# Designing a minibinder against the autoproteolytic subunit of DNA polymerase V

An exposed β-strand poses two chemical problems for a binder. Its backbone needs hydrogen-bond partners to replace the water that binding displaces, and its side chains need neighbors of suitable shape and polarity. The site studied here, on the autoproteolytic subunit of bacterial translesion error-prone DNA polymerase V, combined strands bearing aromatic residues with loops bearing polar and charged ones.

Target sequence: MDKILDLNDLVIKHPQATFFVRVSGNSMINAGIKDGDILVIDKSLEPVEGKIVIANVDGEFVLKRIRKKGGKLYLYPENSDFNPIEIKEGMECEIWGVVTYVIHTIL

Starting binder, 91 residues: EDYKQEIEIIFPLKDTKVVAIKASEADKYNFTPDNWNKDKKGNPAYDPDVEITSDGDNRSFLFAFKKAGTYYIYAFQKGAKEPAVLKIVVQ

In silico complex, binder last:
Amino acid sequence: MDKILDLNDLVIKHPQATFFVRVSGNSMINAGIKDGDILVIDKSLEPVEGKIVIANVDGEFVLKRIRKKGGKLYLYPENSDFNPIEIKEGMECEIWGVVTYVIHTIL
Amino acid sequence: EDYKQEIEIIFPLKDTKVVAIKASEADKYNFTPDNWNKDKKGNPAYDPDVEITSDGDNRSFLFAFKKAGTYYIYAFQKGAKEPAVLKIVVQ
């Protein structure tokens, strides 16, 4: 290879707006995220239609895709066994940022 | 030690400065890059219900929350004029 691959160069586009979250335990299991996974989150990216975000919704971290339907915003699962979450005024919903990578260990 | 929630947050830049406080107490603070660790009265900014453990480079931080509540995490990376602010609701 003419160039050493540095994973930081691959995943970090905006260092001041990028952070990683390591999942520990089962706190994120309902979001389809396993213990030990690393999420790459970029806060500089606008959380618009079609983006996958990590959000804290009423005390639970969720990894969902943003969908707009009928003028309303939803957090859609990537699993048909779960229901979409409508983002309503007054909800305790905090979008931490757009997820750009999930680093999952395959054993 | 019994914690209700733990989260590890890793920043790209070394020497990142972090603090966590209850959202209900946010009015006690005006964090800046030069004053990221004290309240408006000059007392240390900390929450006894949040344990923060860092690695040797201050890039990786484990936040362990002992009690339910809404918290803000503020993080100042090198050269930032404003903190990254993360809100977490612990149940």
């Amino acid at each position: 290879m003419d160039k050493i691959l540095d994973l930081n160069d691959l995943v970090i586009k905006h260092p001041q707006a990028t952070f990683f979250v390591r999942v520990s335990g089962n706190s994120m299991i309902n979001a389809g995220i396993k213990d030990g996974d690393i999420l790459v989150i970029d806060k500089s990216l606008e959380p618009v239609e079609g983006k996958i975000v990590i959000a804290n919704v009423d005390g639970e971290f969720v990894l969902k895709r943003i969908r707009k339907k009928g003028g309303k915003l939803y957090l859609y699962p990537e699993n048909s066994d779960f229901n979409p979450i409508e983002i309503k005024e007054g909800m305790e919903c905090e979008i931490w940022g757009v997820v750009t990578y999930v680093i999952h260990t395959i054993l | 030690e019994d914690y209700k929630q733990e989260i590890e947050i890793i920043f790209p830049l070394k020497d990142t400065k972090v603090v966590a406080i209850k959202a209900s107490e946010a009015d006690k603070y005006n964090f800046t890059p030069d004053n990221w660790n004290k309240d408006k009265k000059g007392n240390p900014a900390y929450d006894p219900d949040v344990e923060i453990t860092s690695d040797g480079d201050n890039r990786s931080f484990l936040f362990a929350f002992k009690k339910a509540g809404t918290y803000y995490i503020y993080a100042f990376q090198k050269g930032a004029k404003e903190p990254a602010v993360l809100k977490i609701v612990v149940q």

Every structure and outcome below was computed, and none has been confirmed by experiment.

The starting binder met the target mainly through strands 1 and 6. Strand 1 formed backbone hydrogen bonds with target Phe20 and Arg22, while strand 6 lay across target Phe19, Lys43, Phe61 and Trp96. Each design was made from, and compared with, the best one up to that point, called the baseline.

1. In the K87Y variant, predicted recognition of the target was poorer than in the baseline. Lys87, on binder strand 6, had formed a salt bridge with target Glu92, rested against Glu94 and hydrogen-bonded through its backbone to Trp96. The variant could not be placed reliably. Tyrosine has no positive charge to offer these two glutamates, which may explain the loss.

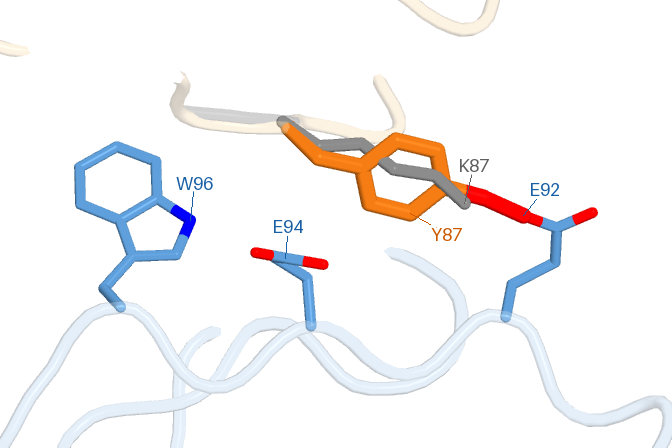
K87Y near target Glu92, Glu94 and Trp96, with the old side chain in gray, the new one in orange and target residues in blue. Only one of the repeated predictions is pictured each time, with dashes for its possible hydrogen bonds; only those that persist from model to model count as bonds in the text.

2. With I9V in place, the binder was predicted to match the baseline. Ile9, on strand 1, had touched both Phe19 and Trp96 of the target. Valine, one carbon shorter, reached only Phe19, suggesting that this position's contact with the tryptophan was dispensable. The baseline kept isoleucine.

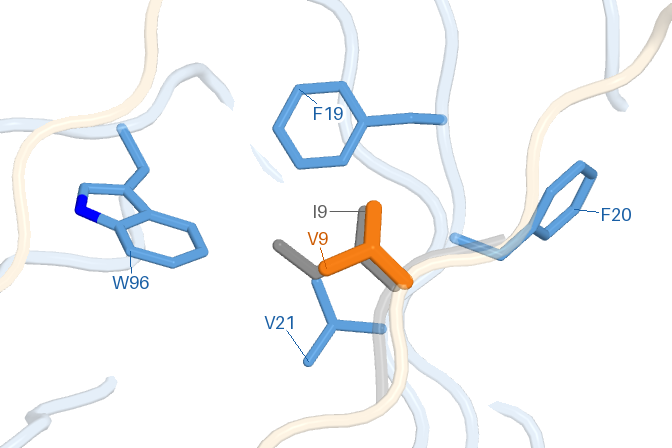
I9V beside target Phe19, Phe20, Val21 and Trp96.

3. I88L+Q91E appeared detrimental to predicted binding. Binder Ile88, on strand 6, had leaned on target Phe61, while Gln91, at the chain's end, had hydrogen-bonded to the backbone of target Asp58 and touched Gly59. No dependable binding geometry emerged. Leucine's different branching or a new negative charge near Asp58 could have been responsible, but the two were not separated.

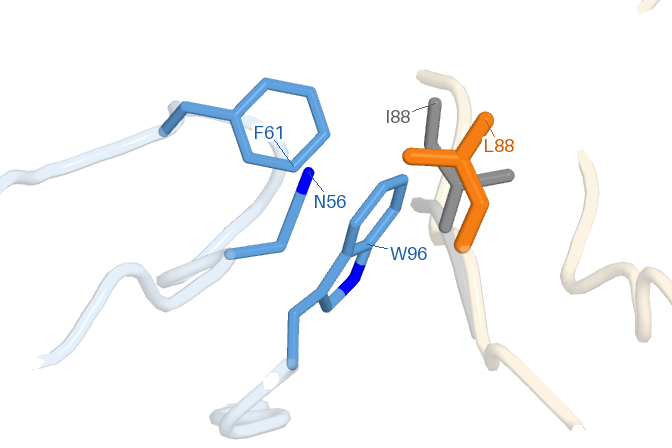
I88L with target Asn56, Phe61 and Trp96.

4. Against the baseline, Q77L was expected to lose on binding. Gln77, in a binder loop, had hydrogen-bonded to the backbone of target Pro15. Leucine cannot make that bond and would bring a greasy group to a polar backbone edge. That was a plausible cause, although the variant's position was too uncertain to check.

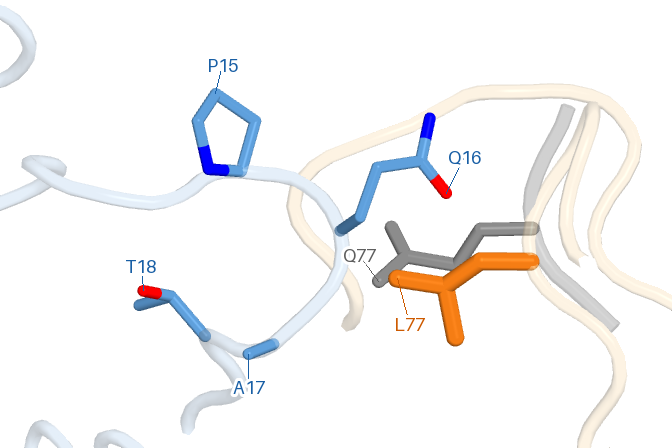
Q77L beside target Pro15, Gln16, Ala17 and Thr18.

5. In the P12G variant, modelled recognition was far poorer than in the baseline. Binder Pro12, in the loop after strand 1, had nestled against the target's Ile12, Thr18 and Phe20. The glycine variant had no well-defined placement. Glycine both removes the side chain and loosens the backbone, and either effect could have mattered.

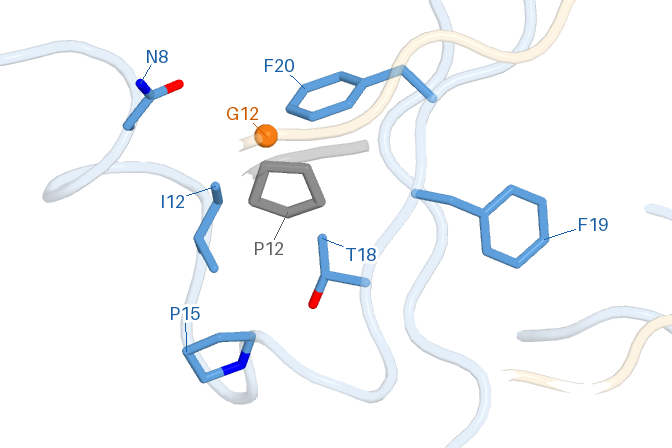
P12G among target Asn8, Ile12, Pro15, Thr18, Phe19 and Phe20.

6. With L86S in place, the binder was expected to perform about as well as the baseline. Leu86, on strand 6, had contacted target Phe19, Lys43 and Trp96. Serine lost Phe19, kept Trp96 and hydrogen-bonded to Lys43, so a polar contact may have compensated for the lost hydrophobic surface. Leucine stayed.

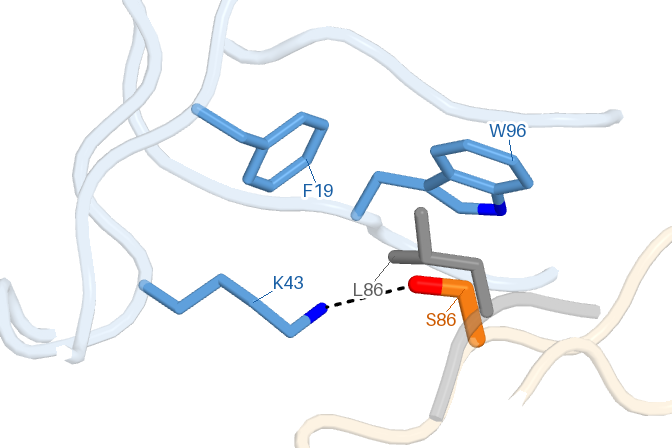
L86S facing target Phe19, Lys43 and Trp96.

7. Q77S+V85E appeared inconsequential for predicted binding and was not kept. Binder Ser77 gave up the hydrogen bond to target Pro15 and rested against Gln16 instead. On strand 6, Glu85 only grazed target Lys43, as valine had, and formed no salt bridge. The Pro15 bond therefore seemed replaceable, and leucine's earlier trouble may have come from its bulk or hydrophobicity.

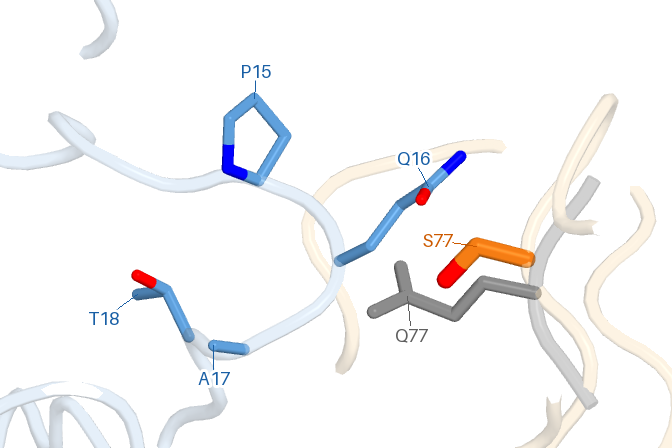
Q77S near target Pro15, Gln16, Ala17 and Thr18.

8. Against the baseline, F11I was predicted to lose heavily. Binder Phe11, just beyond strand 1, had lain against target Phe19, and with isoleucine the complex could not be modelled with confidence. Two aromatic rings can meet over a broad surface, which a smaller, branched side chain probably could not reproduce.

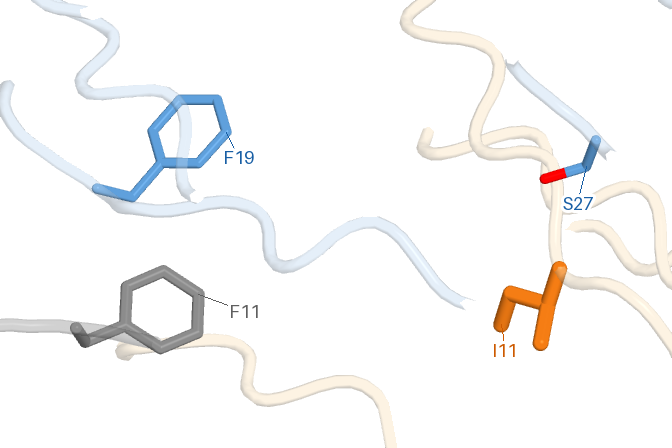
F11I, laid onto the earlier design's pose, with target Phe19 and Ser27.

9. In the I88Q variant, computed recognition was poorer than in the baseline. Binder Ile88 had contacted target Phe61, whereas the glutamine variant found no convincing arrangement. Like leucine, glutamine lacks a branch at the β-carbon. Such branching favors strand conformations, so its loss may have unsettled this end of strand 6.

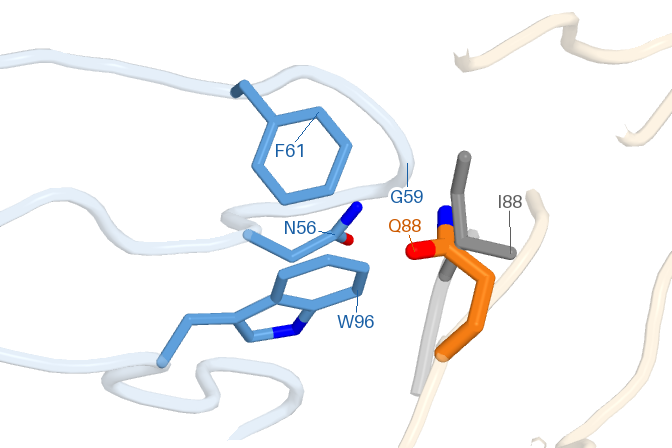
I88Q near target Asn56, Gly59, Phe61 and Trp96.

10. With E8D+G79K in place, the binder was predicted to equal the baseline, which remained unchanged. On strand 1, Asp8 kept the backbone hydrogen bond and side-chain contact with target Arg22, but lost the salt bridge that the longer glutamate had made. Binder Gly79, in a loop, had brushed target Gln16, while lysine made no lasting contact. Unless the mutations offset each other, the salt bridge contributed little.

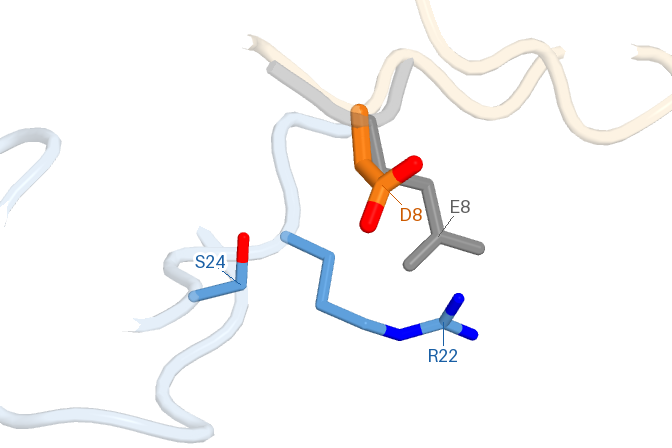
E8D beside target Arg22 and Ser24.

11. I88T appeared beneficial to predicted binding and entered the baseline. Binder residue 88 exchanged its contact with target Phe61 for a hydrogen bond to Asn56. Threonine keeps isoleucine's β-branch but adds a hydroxyl close to the backbone. Since glutamine had fared worse, the gain probably depended on this compact shape as well as on polarity.

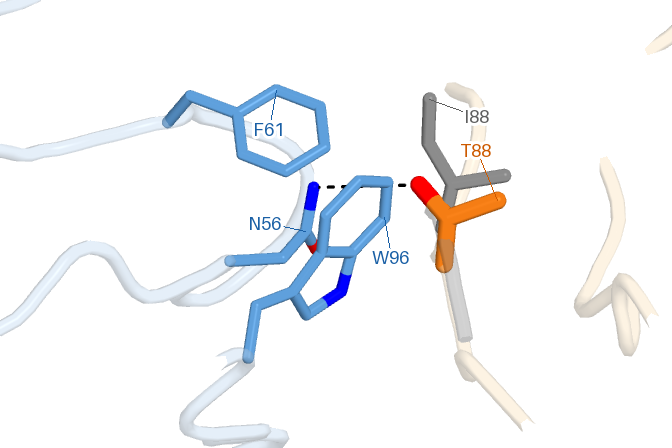
I88T with target Asn56, Phe61 and Trp96.

12. Against the baseline, F11L was expected to lose by a wide margin. The ring that binder Phe11 had set against target Phe19 was again removed, and again no reliable complex resulted. Two differently shaped aliphatic residues had now fared very poorly here, suggesting that hydrophobicity alone could not substitute for the ring's size and flatness.

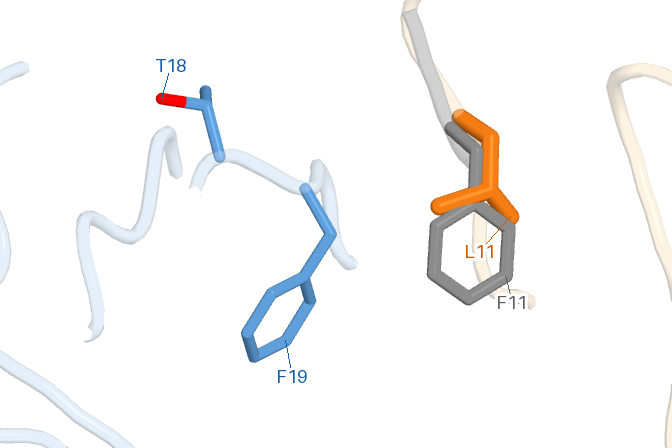
F11L beside target Thr18 and Phe19.

13. In the Q5N variant, predicted recognition fell below that of the baseline. Gln5, on strand 1, had lightly touched target Asn56, Gly59 and Phe61, and the shorter asparagine held no steady contact. New hydrogen bonds appeared elsewhere, from binder Glu1 to target Glu60 and from binder Asp2 to target Ser24 and Ser27. The contacts did not readily explain the loss.

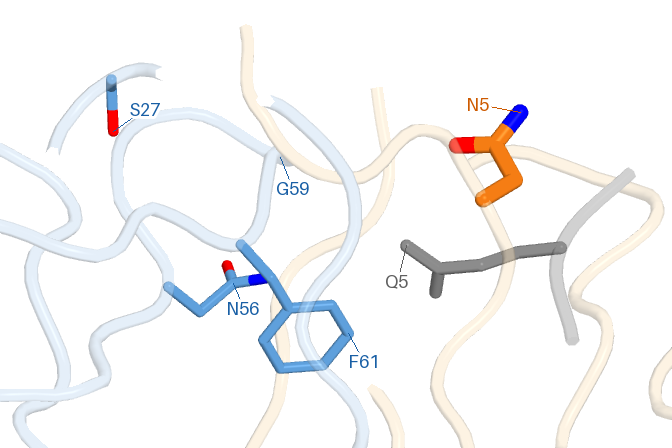
Q5N near target Ser27, Asn56, Gly59 and Phe61.

14. With L86F in place, the binder was predicted to outbind the baseline, and the mutation was carried forward. Binder Phe86 touched the same target residues as leucine: Phe19, Lys43 and Trp96. Its larger ring probably fitted more fully against the two aromatics and the lysine's hydrocarbon chain. A position that had tolerated serine thus still had room for improvement.

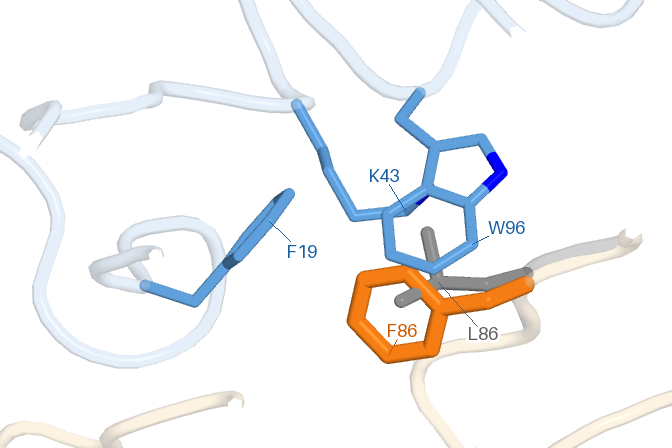
L86F facing target Phe19, Lys43 and Trp96.

15. E8F appeared harmful to predicted binding. Binder Glu8 had lain along target Arg22 and formed a salt bridge with it. Phenylalanine lost both interactions and only skimmed target Phe20 and Val21. Aspartate had been tolerated without the salt bridge, so the cost more likely came from leaving Arg22 altogether, or from the ring's bulk.

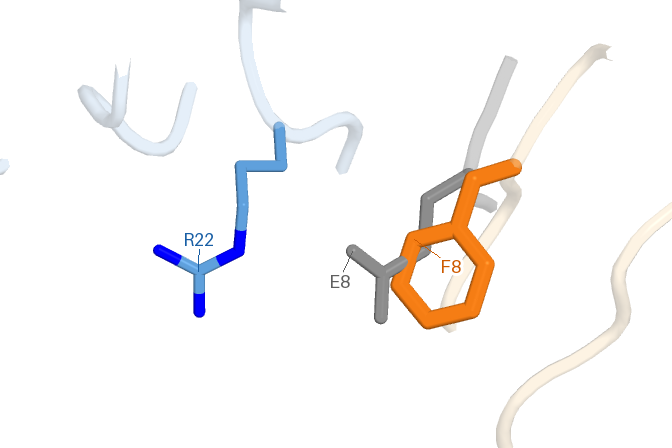
E8F with target Arg22.

16. Against the baseline, which now carried Thr88 and Phe86, P12G was again predicted to lose badly. Binder Pro12 had still been touching the target's Ile12, Thr18 and Phe20, and glycine once more left the placement unresolved. The gains on strand 6 evidently could not offset this change in the loop.

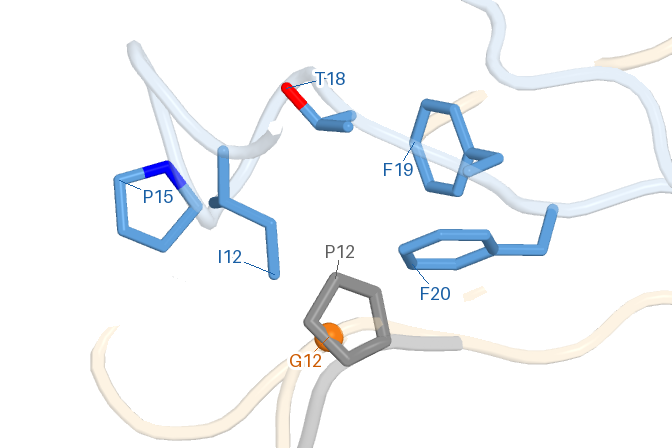
P12G among target Ile12, Pro15, Thr18, Phe19 and Phe20.

17. In the A84M variant, modelled recognition improved over the baseline, and the mutation was kept. Ala84, on strand 6, had reached only target Lys43. Methionine retained that contact and extended to Ala17, Thr18 and Phe19. Its long, flexible, nonpolar side chain probably filled space that alanine had left empty.

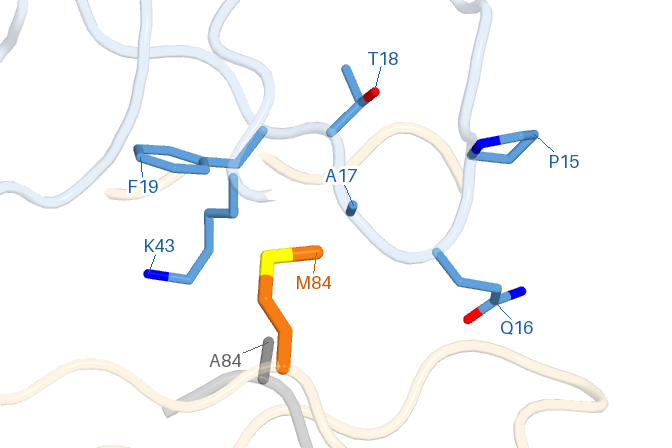
A84M with target Pro15, Gln16, Ala17, Thr18, Phe19 and Lys43.

18. With P12R+Q91K in place, the binder was expected to outperform the baseline, and both mutations were retained. Binder Arg12 kept proline's contact with target Ile12 and traded Thr18 and Phe20 for Pro15. Binder Lys91 touched target Asp58 and Gly59, as glutamine had. Its charge may have suited Asp58, though no salt bridge appeared. Neither mutation could be credited alone, but proline's rigid ring was evidently not essential.

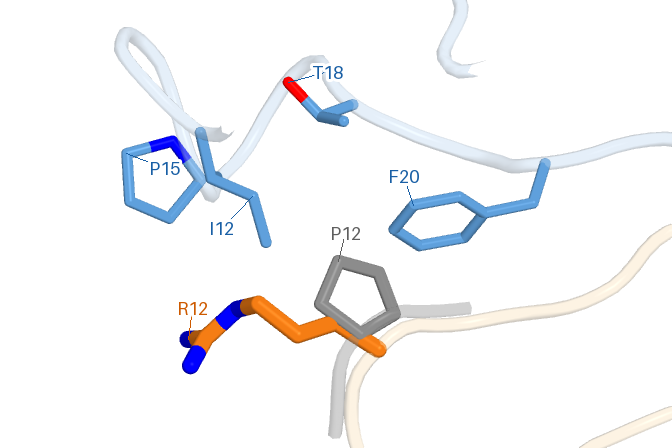
P12R near target Ile12, Pro15, Thr18 and Phe20.

19. E6K+I7E appeared severely detrimental to predicted binding. On strand 1, Glu6 had scarcely touched target Phe61, whereas Ile7 had sat against both Phe61 and Trp96. The variant gave no trustworthy model of the complex. Placing a carboxylate against two aromatic rings, away from water, was the likelier cause, although the charge reversal at binder position 6 may have contributed.

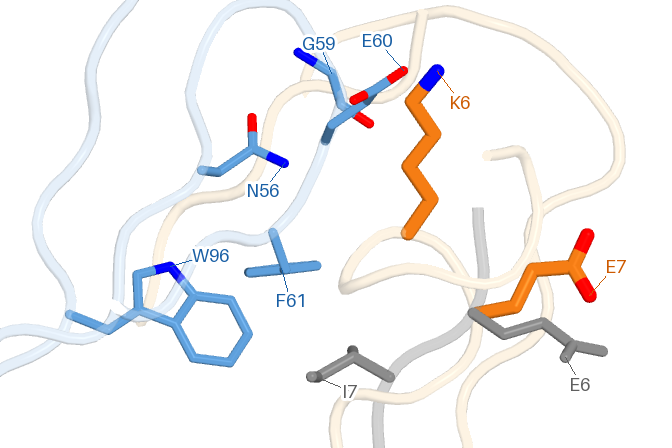
I7E and E6K, laid onto the earlier design's pose, with target Asn56, Gly59, Glu60, Phe61 and Trp96.

The best design overall was design 18, carrying P12R+A84M+L86F+I88T+Q91K. It was predicted to bind far better than the starting binder, and its interface was modelled with confidence.

Final sequence: EDYKQEIEIIFRLKDTKVVAIKASEADKYNFTPDNWNKDKKGNPAYDPDVEITSDGDNRSFLFAFKKAGTYYIYAFQKGAKEPMVFKTVVK

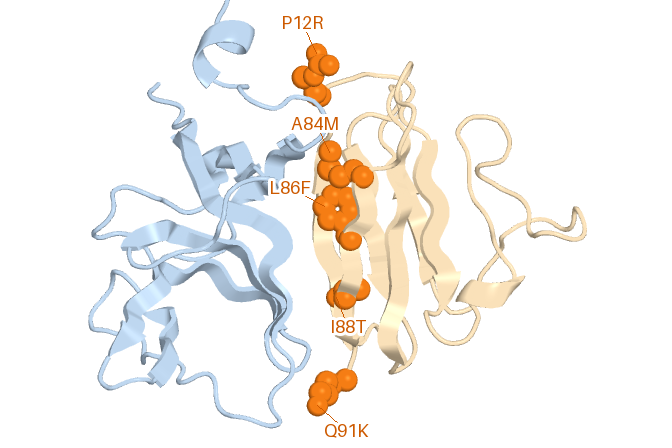
The final complex, with the target in pale blue, the binder in pale orange and side chains that differ from the start as orange spheres.

Taken together, the predictions favored a binder that covered the target's aromatic residues with well-fitted nonpolar side chains. Target Phe19 and Trp96 were central, met by binder Ile9 and Phe86, with Met84 adding cover over Phe19 and Lys43, and Ile7 spanning Phe61 and Trp96. Binder position 11 favored an aromatic ring, although Phe11 was not among the final model's contacts and may also have supported the binder's own shape. Backbone hydrogen bonds from binder Ile10, Val85 and Lys87 to target Phe20, Lys43 and Trp96, respectively, framed this surface.

Around it, the predictions favored polar residues at particular binder positions: an acidic one at 8 facing target Arg22, lysine at 87 near target Glu94, glutamine at 5 near target Gly59, and glutamine or perhaps serine at 77. Position 88 favored a β-branched residue, threonine most of all, though its hydrogen bond to target Asn56 did not persist in the final model. Arg12 and Lys91 were supported only as a pair.

The predictions argued against glycine at binder position 12, aliphatic replacements at 11, the aromatic rings tried at 8 and 87, leucine at 77, glutamine at 88, asparagine at 5 and, probably, a charge at 7.